The starting design is an antibody Fv directed at a TIGR03643 family protein from Pseudomonadota. It sits against a mostly helical, positively charged patch, which it meets almost entirely through its heavy chain.

Target sequence: MTGTPADLDPATISEIIEMALSDHTSFAQIRDLHGLSPDQVKALMRSELAPGSYRSWRKRVRQFGDRRANYK

Starting design: VH: QVQLVQSGAEVKKPGASVKLSCKASGFDFLKYAFSWVRQAPGQGLEWMGEIPALMDDKNYAQKFQGRVTITADTSTSTAYMELSSLRSEDTAVYYCARVFIFFHPKYDDDTGVLLESWGQGTLVTVSS VL: DIQMTQSPSSLSASVGDKVTITCHASQGIINYLAWYQQKPGKAPKPLIYATSNLQSGVPSRFSGGGSGADYTLTISSLQPEDFATYYCQQERYAPYTFGQGTKVEIK

Folding the sequences together gives this model.
């Protein structure tokens, strides 16, 4: 089950997107700062990114998941 | 209306490089990915690579890895393809295409692509 | 790389005939298969994506089918404007390879 919190303001949404796109920001850091689970971040990214950008992001997240020391 | 207008025909010698352009209009360039496909005279279609407009996520067919560079210039809404170390077998019409990316309805990591809109093609002739 | 093999390589048919072209993928592609039409001197035109989704403006006489590794393009009643070369393309795994093409000629 995935969902985007309905009450996020635009500035917070932009910050979360920037954090999620960063190679140096983990899902745990996003959770600690904004309270979103990885599935909630995924849902937000799916709704906010163009299809090609979302595909590229998912690929990058998977690559970093294979290398645990890189935080993402 | 969607348009992809490609640069004009090129004549090159073996060993040279060529850089082709593909100017997009009639849609939001930033929302799409772009592919390059070539077709040698009398032959079939050969996919070369793709780039999303906003992400540095280039993807090249292995055959062209090391010789091809695909780029996108968001300020001019133009995709480019550069092919180096040209050989006579690189003689072909080169097409750019706007990519429609679709997702599986349940598993959205299962993506697919359609080459939805094509440019008019650019003939590159490589001869001694 | 996924190899795409079309059959037949060419065919001759009359206006009104039913035409079927097949495309075999060297591995499963989860119905991510496109069909394109190309006329001499022109860029290819998409007809179908994801096996059976007809592109806007494409006549309903064109249909697609198949699953797994084996796919078909069917033209139910061939028209004069349908004489062209047809290509399949697998849409799932880069490099997104094409079949070698099927030339449909007037009999």
């Amino acid at each position: 089950m995935t969902g985007t919190p309905a009450d996020l303001d635009p500035a917070t949404i932009s910050e979360i997107i920037e954090m999620a796109l960063s190679d140096h920001t983990s899902f745990a850091q996003i959770r600690d700062l904004h309270g979103l689970s990885p599935d909630q971040v995924k849902a937000l990214m799916r709704s906010e990114l163009a299809p090609g950008s979302y595909r590229s992001w998912r690929k990058r997240v998977r690559q970093f998941g294979d290398r645990r020391a890189n935080y993402k | 209306q969607v348009q992809l207008v490609q640069s004009g025909a090129e004549v090159k010698k073996p060993g040279a490089s060529v850089k082709l352009s593909c100017k997009a209009s009639g849609f939001d360039f930033l929302k799409y990915a772009f592919s390059w496909v070539r077709q040698a005279p009398g032959q079939g279609l050969e996919w070369m690579g793709e780039i999303p407009a906003l992400m540095d996520d280039k993807n090249y067919a292995q055959k062209f890895q090391g010789r091809v560079t695909i780029t996108a210039d968001t300020s001019t809404s133009t995709a480019y393809m550069e092919l180096s170390s040209l050989r006579s077998e690189d003689t072909a019409v080169y097409y750019c295409a706007r990519v429609f990316i679709f997702f599986h309805p349940k598993y959205d990591d299962d993506t697919g692509v359609l080459l939805e809109s094509w440019g008019q093609g650019t003939l590159v002739t490589v001869s001694s | 790389d996924i190899q795409m093999t079309q059959s037949p390589s060419s065919l001759s048919a009359s206006v009104g005939d039913k035409v079927t072209i097949t495309c075999h993928a060297s591995q499963g592609i989860i119905n991510y298969l496109a069909w394109y039409q190309q006329k001499p001197g022109k860029a290819p035109k998409p007809l179908i994506y994801a096996t059976s989704n007809l592109q806007s403006g494409v006549p309903s006489r064109f249909s697609g089918g198949g699953s797994g590794a084996d796919y078909t393009l069917t033209i139910s009643s061939l028209q004069p404007e349908d004489f062209a070369t047809y290509y399949c393309q697998q849409e799932r795994y880069a490099p997104y390879t094409f079949g070698q093409g099927t030339k449909v000629e007037i009999k």

All structures and binding outcomes here are computed, and none has been measured. Binder residues carry the prefix H: or L: for the heavy or light chain, while target residues have no prefix. Numbering is sequential along each chain.

In CDR-H1, H:K31 rests on A50. In CDR-H2, H:M55 lies against S53 and S56, H:D57 engages S56 and K59, and H:E50 pairs with R55, which also hydrogen-bonds to L:Y96. CDR-H3 places H:I101 and H:F103 around P51, H:T111 against R55, H:D108 at K42 and Y54, and H:D109 at R58. Each mutant is made from, and compared with, the working design, meaning the best one so far.

## Mutant 1: H:52

The first substitution is P to N at position H:52, where proline only grazes G52, R55 and S56. It is predicted to make the antibody bind better, and it is carried forward. The asparagine hydrogen-bonds to the G52 backbone, while H:M55 gains packing with L21 and W57 and a backbone hydrogen bond to R60. The amide probably helps seat the whole loop.

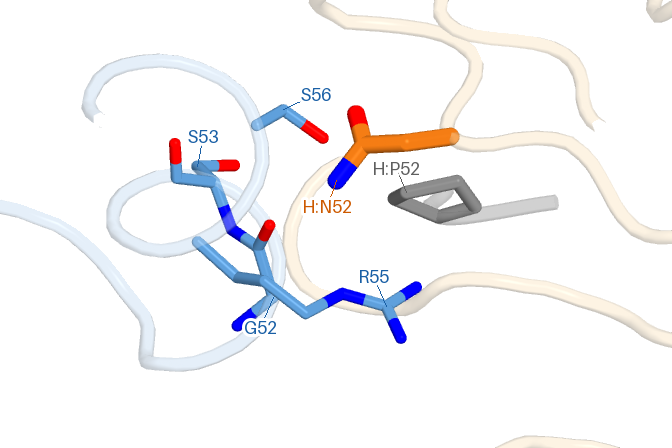
P to N at H:52, with the old side chain gray, the new one orange, and target residues G52, S53, R55 and S56 blue. Here and below, any dashes link polar atoms that lie close in one sampled model; the discussion ignores those that don't recur across predictions.

## Mutant 2: H:109

D to T at position H:109 replaces an aspartate that now forms salt bridges with R58 and R62. In the model, this renders the binder less potent. Threonine hardly reaches the arginines, and the H:M55–R60 hydrogen bond and H:D108–K42 salt bridge also disappear. The missing charge is the likely cause.

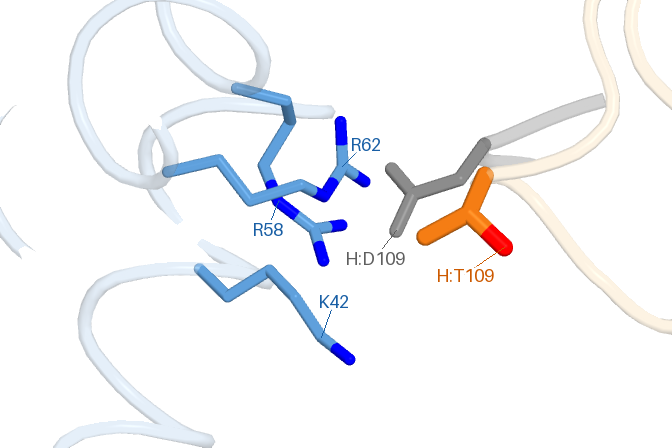
D to T at H:109, with target K42, R58 and R62.

## Mutant 3: H:54

L to F at position H:54 enlarges a CDR-H2 residue that only brushes S53. This helps predicted binding and joins the working design. The ring lies against target L21, apparently reaching nonpolar surface that the smaller side chain misses.

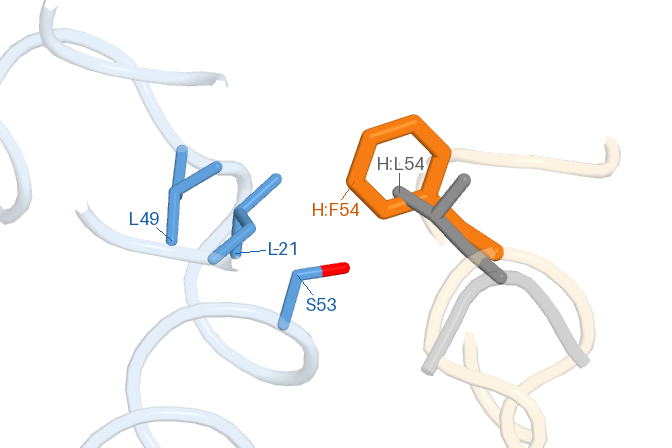
L to F at H:54, with target L21, L49 and S53.

## Mutant 4: H:55

M to I at position H:55 changes a residue nestled among L21, S53, S56 and W57, with a backbone hydrogen bond to R60. We'd expect weaker binding than the working design's. Isoleucine keeps the packing partners, but the R60 bond is lost, as is a hydrogen bond from H:N52 to S53. A rigid, branched side chain may shift the loop where flexible methionine adapts.

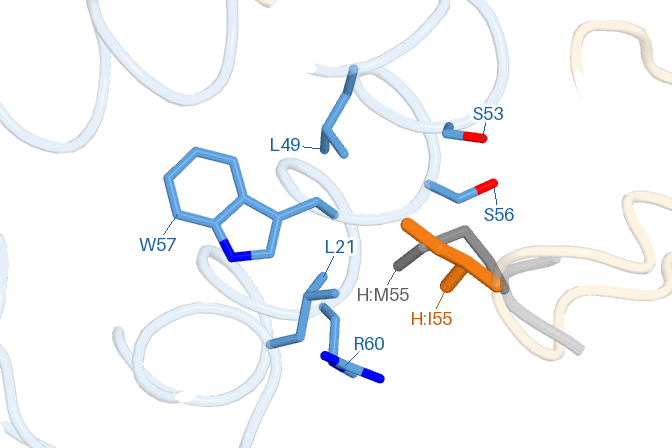
M to I at H:55, with target L21, S53, S56, W57 and R60.

## Mutant 5: L:96

Y to S at position L:96 shortens the CDR-L3 residue that hydrogen-bonds to R55. The substitution is predicted to make the antibody bind worse. Serine has no lasting contact with the target, presumably because its hydroxyl lies too far away.

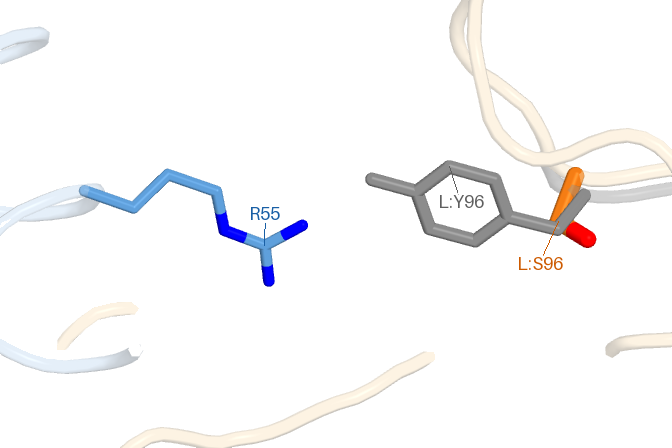
Y to S at L:96, with target R55.

## Mutant 6: H:50

E to A at position H:50 replaces the glutamate paired with R55. This renders the binder less potent in the prediction. Alanine makes no stable contact, and although H:T111 gains a hydrogen bond to R55, a neutral partner seems a poor replacement for a charged one.

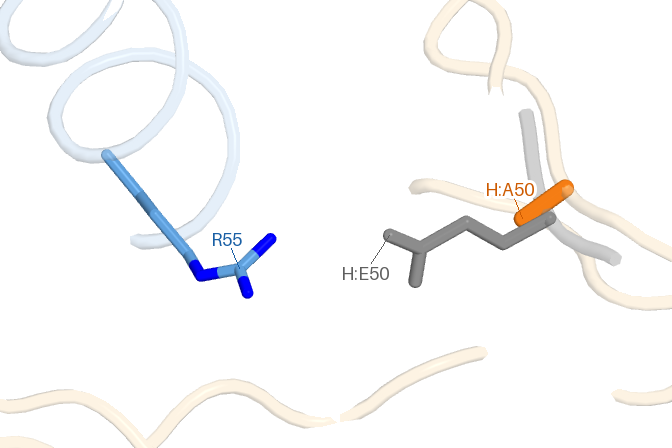
E to A at H:50, with target R55.

## Mutant 7: H:103

F to D at position H:103 puts an acid where a ring lies against R46, P51 and Y54. This greatly hinders predicted binding. The model cannot place the mutant reliably, so its contacts are unknown. Losing the ring's broad packing surface plausibly outweighs any attraction to R46.

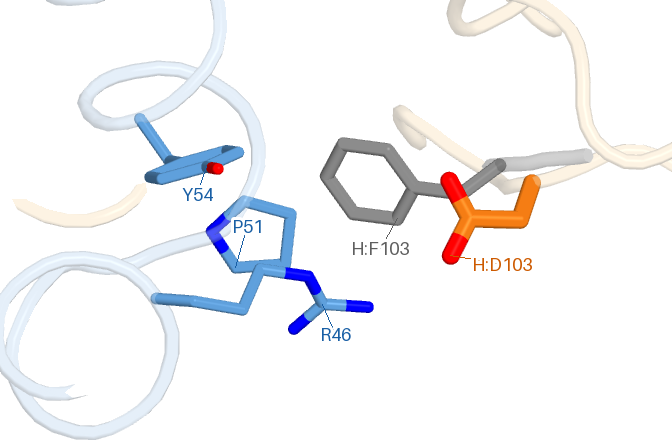
F to D at H:103, laid onto the earlier design's pose, with target R46, P51 and Y54.

## Mutant 8: H:33

A to V at position H:33 alters a CDR-H1 residue with no consistent target contact. We'd expect stronger binding, and this mutant becomes the working design. Valine settles against G52. Glycine has no side chain, so it probably leaves room that the added methyl groups fill.

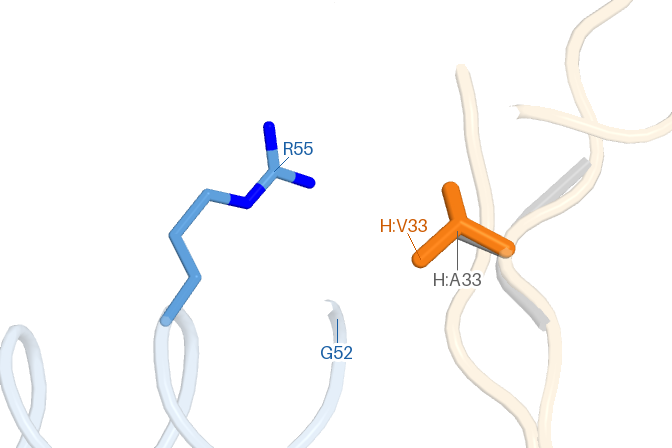
A to V at H:33, with target G52 and R55.

## Mutant 9: H:109

D to V at position H:109 makes the partner of R58 and R62 nonpolar. The modelled antibody binds worse. Valine only skims the arginines, and H:D108 trades its salt bridge with K42 for one with R58. The neighbouring acid appears to cover the vacancy at the cost of its own contact.

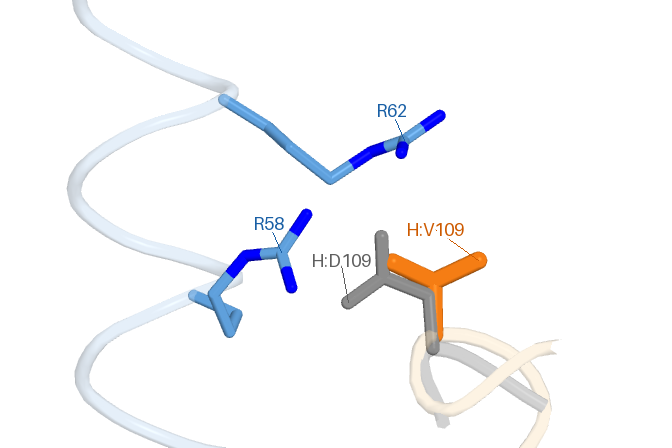
D to V at H:109, with target R58 and R62.

## Mutant 10: H:101

I to E at position H:101 introduces a charge where isoleucine now rests on P51 and G52. This is predicted to render the binder far less potent. Glutamate keeps that packing and pairs with R55, and CDR-H2 gains contacts with S56 and K59. However, H:D108 leaves Y54 and H:D109 loses R62. The cost of burying a charge and disturbing CDR-H3 may exceed the gains.

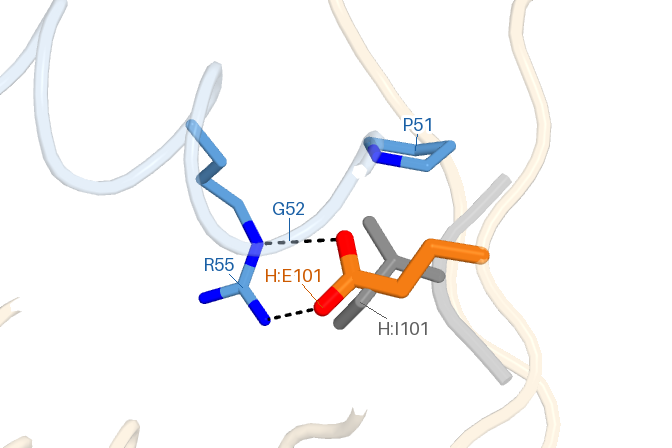
I to E at H:101, with target P51, G52 and R55.

## Mutant 11: H:109

D to N at position H:109 swaps the acid bridging R58 and R62 for an amide of similar shape. This hinders computed binding. Asparagine hydrogen-bonds to R58 but cannot form salt bridges. With size nearly unchanged, this is the clearest sign that charge matters here.

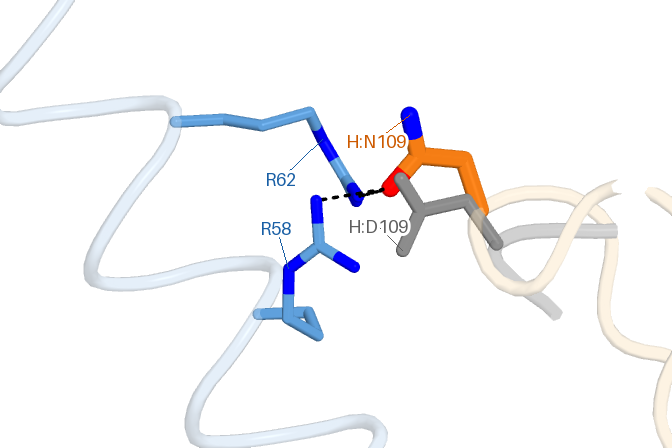
D to N at H:109, with target R58 and R62.

## Mutant 12: H:109

D to Y at position H:109 offers the same arginines an aromatic ring in place of the acid. We'd expect weaker binding than the working design's. Tyrosine scarcely meets R58, and H:D108 again moves from K42 to R58. Bulk does not seem to make up for charge.

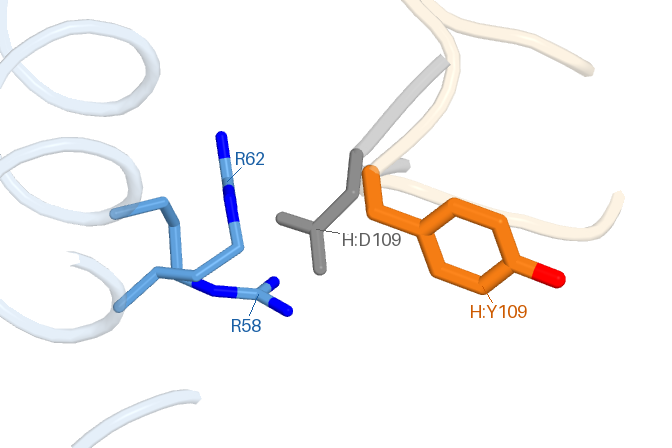
D to Y at H:109, with target R58 and R62.

## Mutant 13: H:108

D to V at position H:108 replaces an aspartate that pairs with K42 and R46 and both touches and hydrogen-bonds to Y54. It is predicted to make the antibody bind worse. Valine keeps only a glancing contact with R46, while H:D109 picks up Y54 and loses R62. The adjacent acids appear to have separate jobs that one alone cannot do.

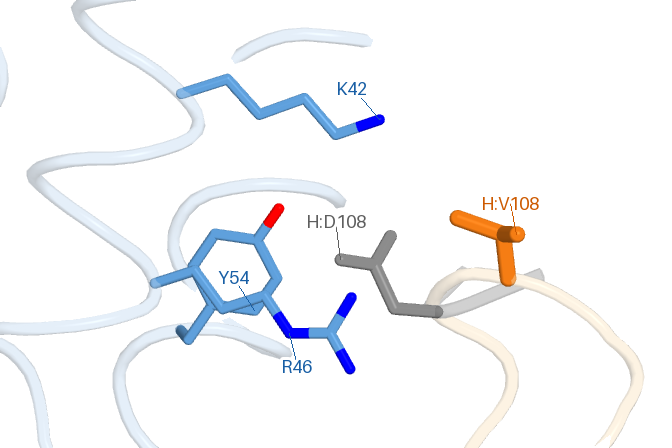
D to V at H:108, with target K42, R46 and Y54.

## Mutant 14: H:54

F to Y at position H:54 adds a hydroxyl to the ring lying on L21. The modelled binder is about as potent as before, so phenylalanine stays. Tyrosine makes the same contact, suggesting that the ring does the work.

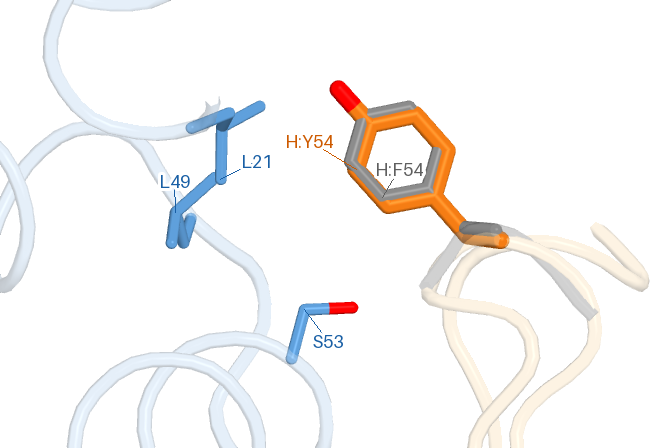
F to Y at H:54, with target L21, L49 and S53.

## Mutant 15: H:52

N to R at position H:52 replaces the amide that hydrogen-bonds to S53 and the G52 backbone. This severely hinders predicted binding. No dependable bound arrangement emerges, so contacts cannot explain the result. Arginine may be too long for this spot, or be repelled by the basic surface.

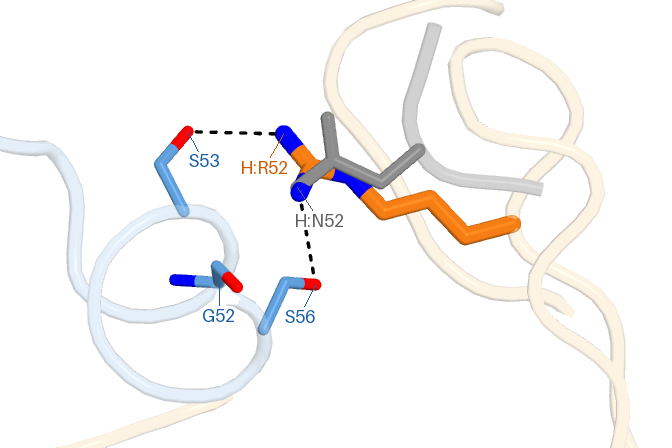
N to R at H:52, laid onto the earlier design's pose, with target G52, S53 and S56.

## Mutant 16: H:101

I to T at position H:101 makes the residue on P51 and G52 smaller and more polar. We'd expect weaker binding. Threonine keeps those neighbours and H:N52 gains a hydrogen bond to S56, but H:D108 loses Y54, and H:D109 turns from R62 to K42 and Y54. A smaller nonpolar surface may anchor the loop less well.

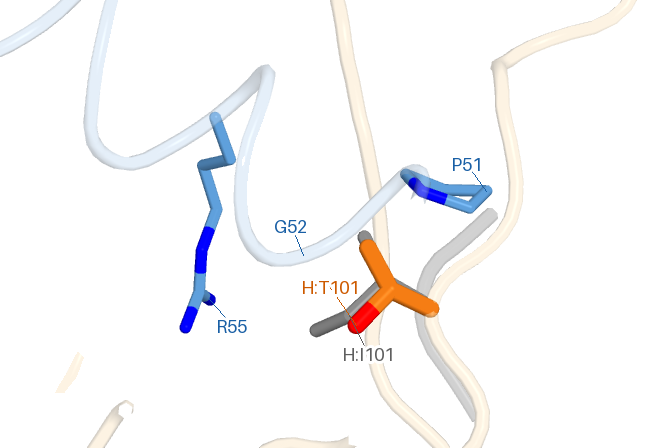
I to T at H:101, with target P51, G52 and R55.

## Mutant 17: H:101

I to Y at position H:101 brings an aromatic ring to the same contact with P51 and G52. This is predicted to make the antibody bind far worse. Tyrosine retains the packing, leans on R55 and hydrogen-bonds to it, as does H:T111. H:D109 gains K42 and Y54, but H:K31 comes off A50 and H:D108 off Y54. The ring probably wins local contacts by disturbing the wider fit.

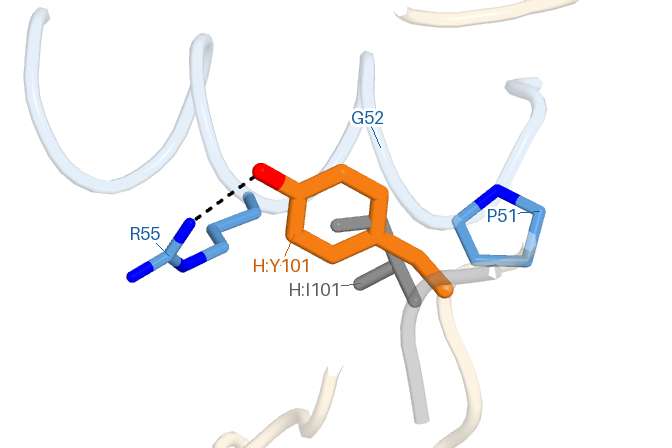
I to Y at H:101, with target P51, G52 and R55.

## The final design

The best design overall is mutant 8, which combines P to N at H:52, L to F at H:54 and A to V at H:33. Its predicted binding is far better than the starting design's, with moderate confidence in the modelled interface.

Final design: VH: QVQLVQSGAEVKKPGASVKLSCKASGFDFLKYVFSWVRQAPGQGLEWMGEINAFMDDKNYAQKFQGRVTITADTSTSTAYMELSSLRSEDTAVYYCARVFIFFHPKYDDDTGVLLESWGQGTLVTVSS VL: DIQMTQSPSSLSASVGDKVTITCHASQGIINYLAWYQQKPGKAPKPLIYATSNLQSGVPSRFSGGGSGADYTLTISSLQPEDFATYYCQQERYAPYTFGQGTKVEIK

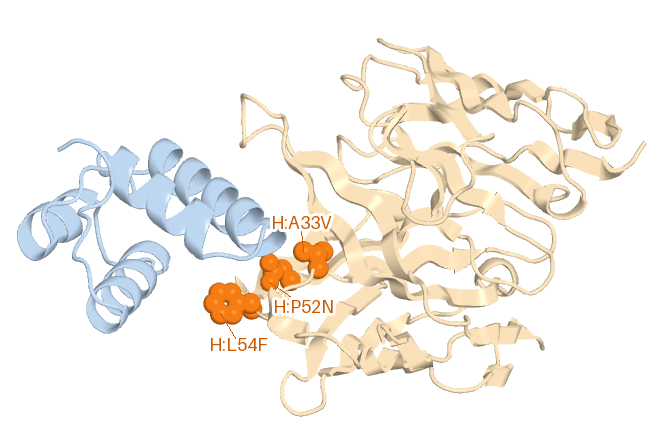
The final complex, with the target pale blue, the binder pale orange, and side chains that differ from the start as orange spheres.

## What this target wants

The predictions favor acids facing the target's basic residues: H:E50 at R55, H:D108 at K42 and R46, and H:D109 at R58 and R62. They also favor a tyrosine at L:96 that can reach R55.

Around P51 and G52, they favor close nonpolar packing from H:V33, H:I101 and H:F103, with a small hydrogen-bonding amide at H:52. Toward L21, they favor an aromatic ring at H:54, either F or Y, beside flexible H:M55.

They argue against neutralizing those acids, or placing arginine at H:52, isoleucine at H:55 or aspartate at H:103. Charged, polar or bulky replacements at H:101 are also disfavored, even when they add a bond to R55, so a new contact should be weighed against what the rest of the interface gives up.